Substitutions in a minibinder against a bacterial DUF4240 protein

The target, a DUF4240 domain-containing protein: MDNGSFWKLIDTSRQAAEGDPEQQLKELESLLDELSVDELVDFQTIFVSYFRASYTWPLWGAAYVIGGGCSDDGFDYFRGWLISRGEKVFNSALADPDTLASVIEESDEEVDCQVEGWQSVGVDAWRRKTGLDYSAFPSKPSGIQSDGPAGDEWSEEDLDRLYPRLCKRFS

The starting 77-residue minibinder: SEYERLKREAEGMSDEELYLRLLELRNEKRKAQIAQGLTRAERKRKRNASNPFKAETLPEFVARNEIELDEAEAAAQ

The two are predicted to dock like this:
Amino acid sequence: MDNGSFWKLIDTSRQAAEGDPEQQLKELESLLDELSVDELVDFQTIFVSYFRASYTWPLWGAAYVIGGGCSDDGFDYFRGWLISRGEKVFNSALADPDTLASVIEESDEEVDCQVEGWQSVGVDAWRRKTGLDYSAFPSKPSGIQSDGPAGDEWSEEDLDRLYPRLCKRFS
Amino acid sequence: SEYERLKREAEGMSDEELYLRLLELRNEKRKAQIAQGLTRAERKRKRNASNPFKAETLPEFVARNEIELDEAEAAAQ
């Protein structure tokens, strides 16, 4: 499985869910259950590569503005959400996180830019197909970088200047 | 403290082992919170209850999530 096929699965799951994040995970799980063991290992490996690439201070600042705070757990779930939005949104946000202001649905309801289950979705499908425990999953890079987030750390007093579009919408 | 003990135990594991353990803990915590009857919104609020002020290491993530799983399982009774 290559990166293009990975994003096609993400896009197919998003389109099938018609904007429902809970349904999107279920649609992705169904798509993954059709894959081979080797393809599932590739899917998880590719997911972790994008998960690691998005571990940046600029993206955490955007998550902080959107949510009115964001713990390190919350940032992991935010990055799962970001990957779920597809390659174009992912790449635009990685280059300039303030662009997320134009992507998030305008609703009177609570904005939900965190998703559960995405970090393990490939491993979980692999476990269903093989019947093995998490500990037996083939060796992969950690989804957490020990040297901390990439990029320039921000302070709360600078967020308005760094994220003018997001702050206008969410502050 | 239990956190410091769990953290020290986790420091004896590889990053690969710790990450897979973290994924397992997060899944079990989610299941326990759902069994407790927490909504998606309530689960979100719990994980975002603190300001960003520290990037945790893998051993710290695992130790904290072990405690949070125990709390969630107790609350799901």

The site on the target combined an acidic stretch (D72, D73 and D76), further acids (E22, D112 and E116) and hydrophobic side chains (Y77, Y134, F137 and I144). The binder met it mainly with helices 2, 3 and 4. All structures and binding changes here came from a computer model's assessment of predicted interfaces, not from measurement. Each mutant was compared with the parent sequence, meaning the best design up to that point.

1. D15Q with R47K made predicted binding much weaker. In helix 3, R47 had hydrogen-bonded to the target's S71 and Q114 and formed a salt bridge with E116. Lysine kept the charge but none of those bonds, and the binder shifted. Q15 gained hydrogen bonds to the target's S142 and S146, though neither substitution's effect could be separated.

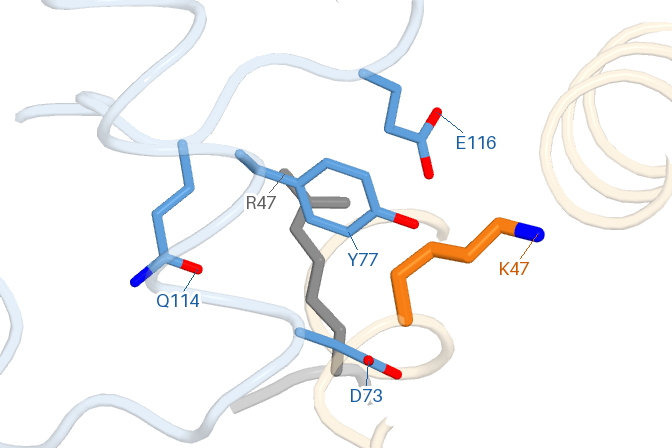
R47K with target D73, Y77, Q114 and E116; close-ups show the old side chain in gray, the new in orange and target residues in blue. Only one of the repeated predictions is pictured each time, with dashes for its possible hydrogen bonds; the discussion ignores those that don't recur across predictions.

2. F61K, in helix 4, was expected to enhance affinity. Phenylalanine had rested against the target's D72, D73 and I144. Lysine still touched I144 and formed salt bridges with D72 and D76, so a positive charge probably suited this acidic patch better than a ring. This mutant became the parent sequence.

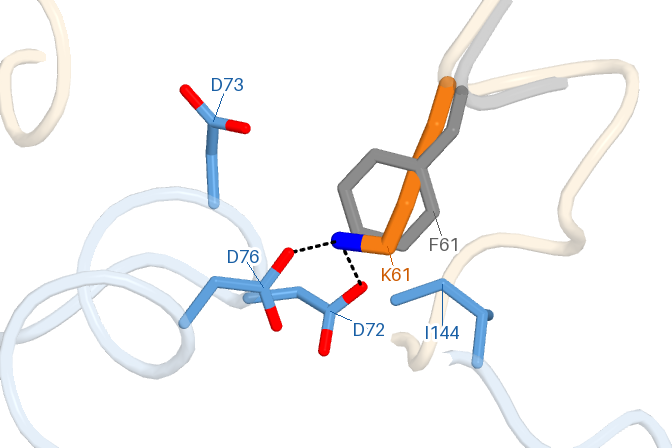
F61K with target D72, D73, D76 and I144.

3. With L58K, also in helix 4, the modelled interaction got weaker. Leucine had lain against the target's I144, whereas lysine found no lasting partner. The binder moved, and its R30 and R40 lost their salt bridges, suggesting that the hydrophobic contact helped hold it in place.

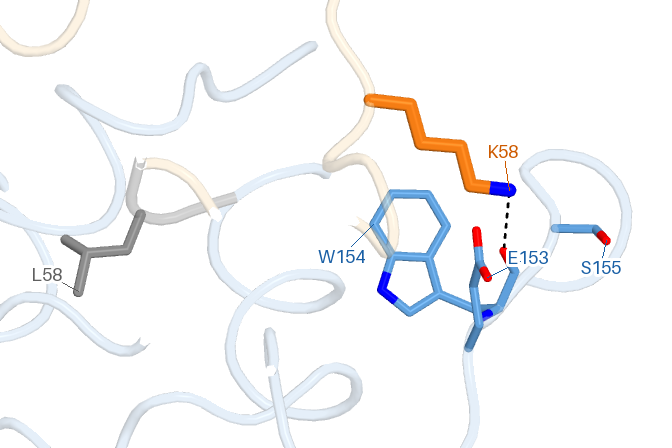
L58K with target E153, W154 and S155, the old binder overlaid on the new pose.

4. R64I was expected to reduce affinity sharply. This helix 4 arginine had paired with the target's D73, which a short, uncharged isoleucine could not do. The binder again shifted and lost the R30 and R40 salt bridges, so R64 may have been an anchor.

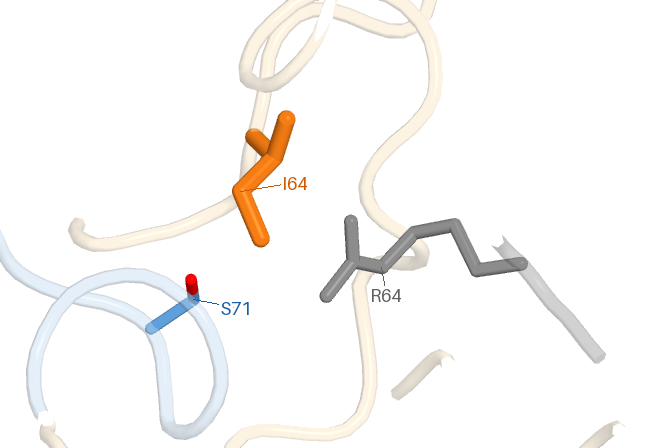
R64I with target S71, the old binder overlaid on the new pose.

5. Predicted binding was far weaker for K54R with L58N. The loop residue K54 had only grazed the target, and arginine reached its S71 in a shifted pose. N58 gave up the contact with target I144, echoing L58K, although the pairing left its share of the damage uncertain.

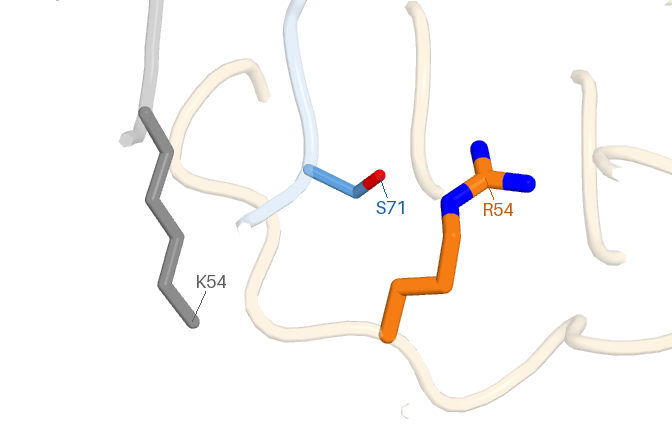
K54R with target S71, the old binder overlaid on the new pose.

6. E56I weakened the modelled interaction. This loop glutamate had sat close to the target's D72, a like charge, but its backbone had also hydrogen-bonded to that residue. Isoleucine hardly reached D72, and the binder's K61 lost its salt bridge there. Those losses perhaps outweighed any relief from repulsion.

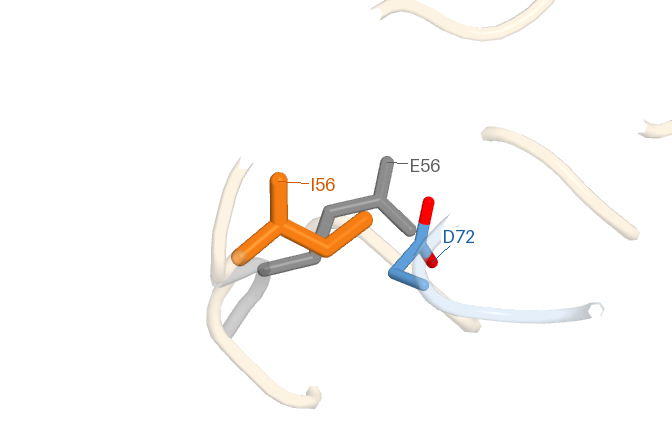
E56I with target D72.

7. F53W left predicted binding essentially unchanged. In the binder's loop, phenylalanine had touched the target's Y64 and W154, and the larger tryptophan also reached W60 and E156. The extra contact brought no clear benefit, and the substitution was not kept.

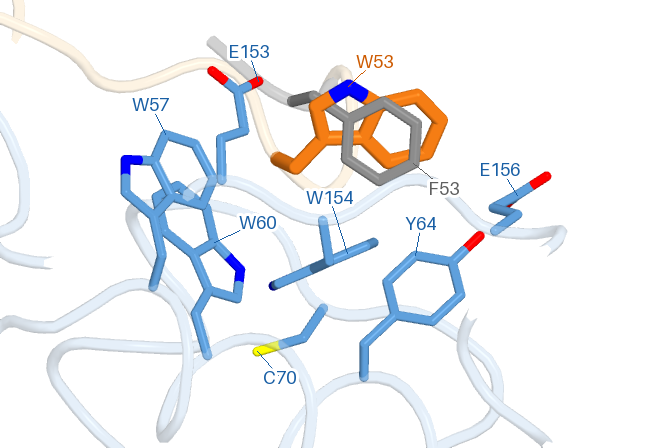
F53W with target W57, W60, Y64, C70, E153, W154 and E156.

8. Combining R47F and E56F was expected to reduce affinity greatly. F47 lay against the target's D73, G74 and Y77 but lost the bonds to S71, Q114 and E116. F56 touched target D72 without the earlier backbone hydrogen bond. Either loss of polar contacts could have contributed.

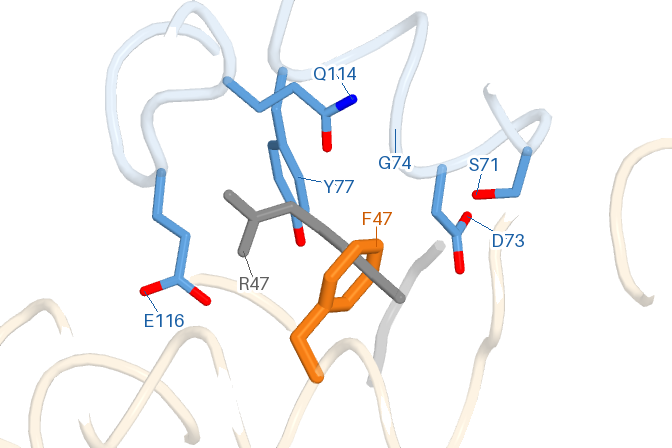
R47F with target S71, D73, G74, Y77, Q114 and E116.

9. The modelled interaction got much weaker with D15Q and K54Y. Q15, in helix 2, again hydrogen-bonded to the target's S142 and S146, while Y54 made no persistent contact. The binder shifted, separating its L58 from target I144. The local contacts did not explain so large a drop.

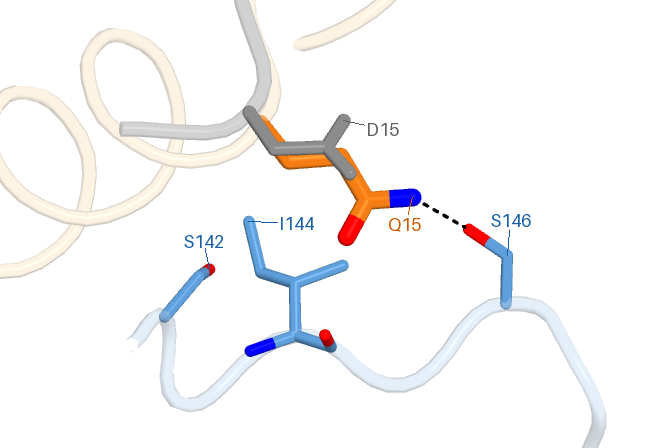
D15Q with target S142, I144 and S146.

10. R26Y with R47H gave stronger predicted binding. In helix 2, tyrosine replaced salt bridges to the target's D73 and D76 with hydrogen bonds, and lay against Y77 and Q119. The binder's K29 picked up a salt bridge to D73. H47 lost the pairing with target E116 but, unlike lysine or phenylalanine, kept the hydrogen bonds to S71 and Q114, which may have mattered more than charge. Neither substitution was tested alone, and both joined F61K in the parent sequence.

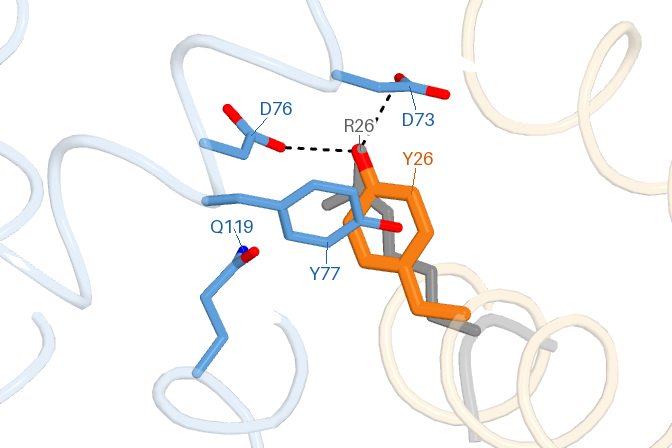
R26Y with target D73, D76, Y77 and Q119.

11. For L20E, predicted binding was much weaker, and the model could not place the binder reliably. This helix 2 leucine had rested against the target's F137, an aromatic surface that probably offered a carboxylate nothing in return for shedding water.

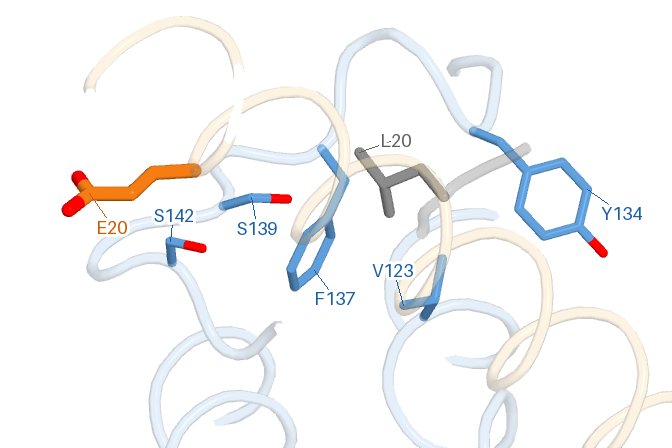
L20E with target V123, Y134, F137, S139 and S142, the mutant overlaid on the earlier pose.

12. D15F plus L23F was expected to reduce affinity severely. In the parent sequence, D15 had touched the target's I144, and L23, also in helix 2, had nestled against Q119, S120 and Y134. No dependable binding mode emerged, so crowding by either ring was only a possible explanation.

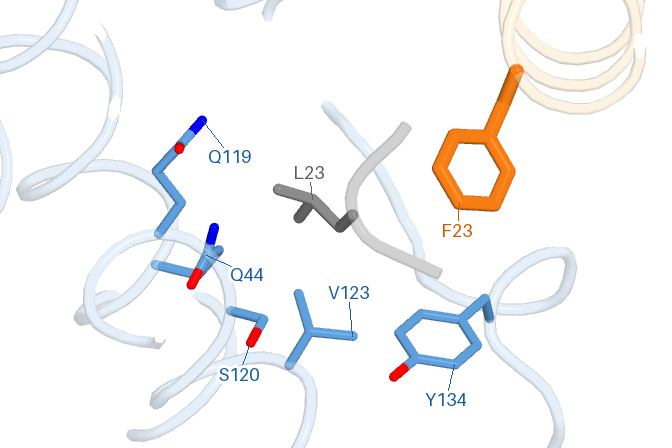
L23F with target Q44, Q119, S120, V123 and Y134, the mutant overlaid on the earlier pose.

13. L22N with L23H left the modelled interaction far weaker and the binder's placement uncertain. Its L22 had only brushed the target's D76, so losing the more closely fitted L23 seemed the likelier cause, though this pair could not establish that.

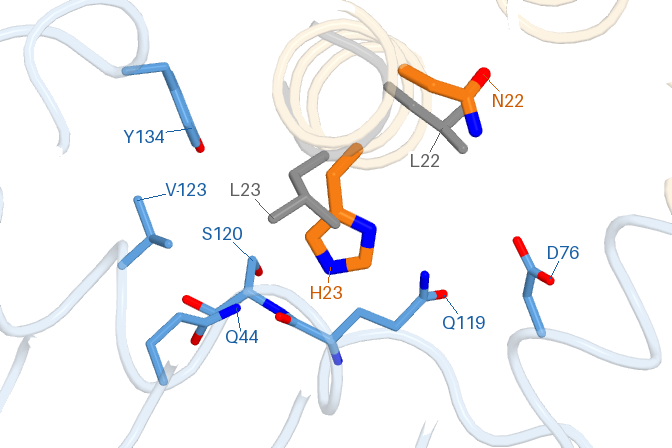
L23H and L22N with target Q44, D76, Q119, S120, V123 and Y134, the mutant overlaid on the earlier pose.

14. L23E alone made predicted binding much weaker, again without a trustworthy pose. This isolated the importance of the leucine beside the target's Q119, S120 and Y134. Together with the phenylalanine and histidine mutants, it suggested a spot that needed both leucine's shape and its nonpolar character.

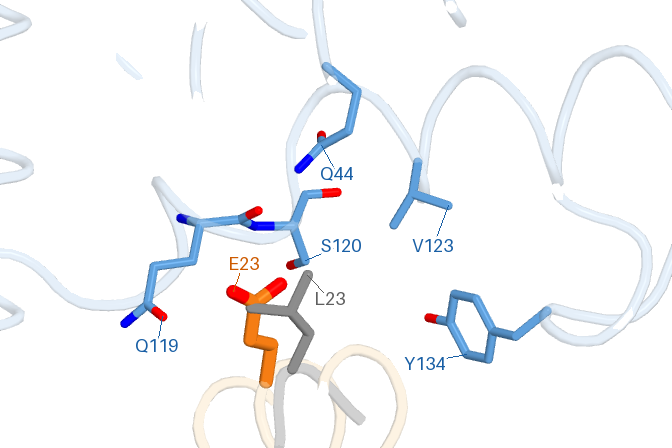
L23E with target Q44, Q119, S120, V123 and Y134.

15. A large reduction in affinity was expected from L20F. The ring reached the target's V123 and Y134 as well as F137, but the binder's N27 lost its hydrogen bond to Y134, and H47 lost its bond to Q114. The added bulk probably disturbed the surrounding fit, so hydrophobicity alone was not enough.

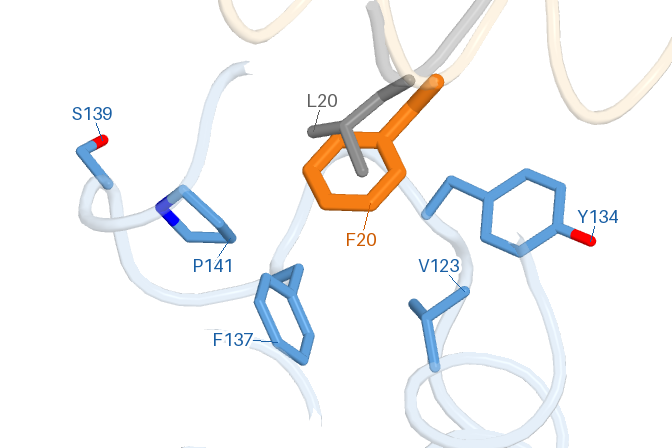
L20F with target V123, Y134, F137, S139 and P141.

16. K54E made little difference to the modelled interaction and was not carried forward. Both lysine and glutamate merely skimmed the target's W60 and D72. Tolerance of a charge reversal suggested that this loop position contributed little, and that the earlier losses with K54R and K54Y may have come from their accompanying substitutions.

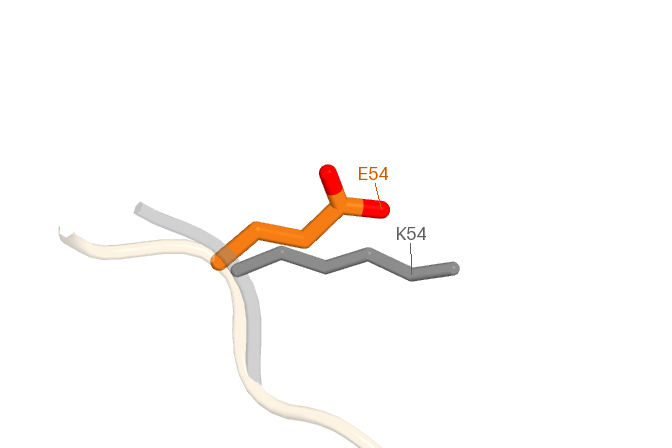
K54E, with no target residue near enough to draw.

17. With R43M, predicted binding became far weaker, and no reliable complex was found. This helix 3 arginine had formed a salt bridge with the target's E116. Methionine offered a long side chain without the charge, which pointed to the ion pair as important.

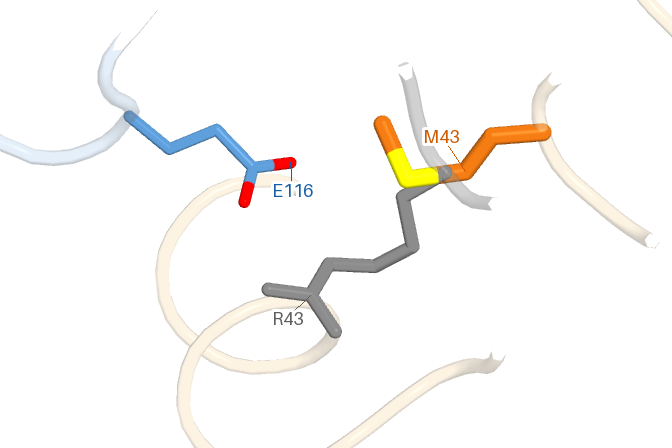
R43M with target E116, the mutant overlaid on the earlier pose.

18. L20V with R64Y weakened the modelled interaction drastically and left the pose unresolved. Valine shortened the side chain that had met the target's F137, and tyrosine removed the charge that had paired with its D73. Both positions had been sensitive on their own, so either could have been responsible.

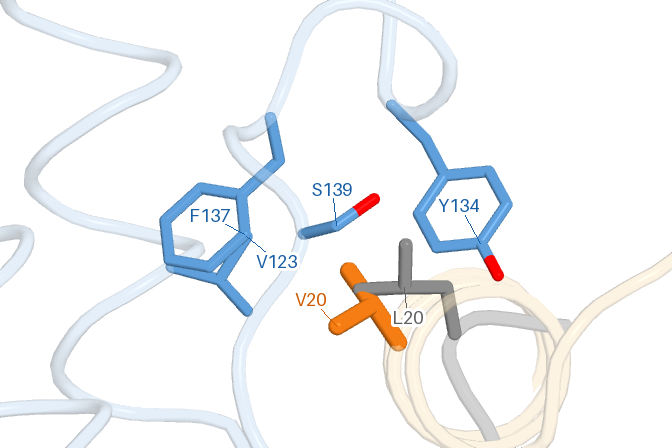
L20V with target V123, Y134, F137 and S139.

The best design overall was mutant 10, carrying R26Y, R47H and F61K. Its interface was modelled with confidence, and its predicted binding was much stronger than that of the starting design.

Its sequence: SEYERLKREAEGMSDEELYLRLLELYNEKRKAQIAQGLTRAERKRKHNASNPFKAETLPEKVARNEIELDEAEAAAQ

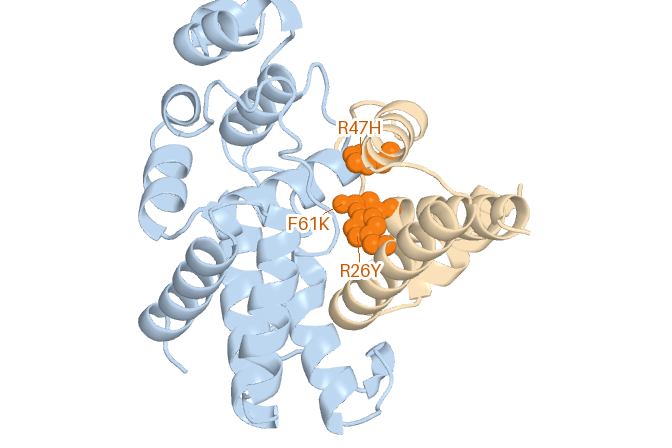
The final complex, with the target in pale blue, the binder in pale orange and side chains that differ from the start as orange spheres.

For this target, the predictions favored positive charges facing the acids: binder K61 at target D72 and D76, R64 at D73, and R43 at E116. Binder R30 and R40 added salt bridges to E116, E22 and D112, and N27 hydrogen-bonded to S120, D124 and Y134, but those positions were never varied. Tyrosine at binder position 26 and histidine at 47 were favored as a pair, each combining hydrogen bonds with contact against target Y77.

The predictions also favored leucine at binder position 20 against target F137, at 23 against Q119, S120 and Y134, and at 58 against I144. The changes to avoid were charging those leucines, enlarging L20, removing the charge from R43 or R64, and making E56 hydrophobic. Extra bulk at binder position 53 and a reversed charge at 54 were tolerated but offered no predicted gain.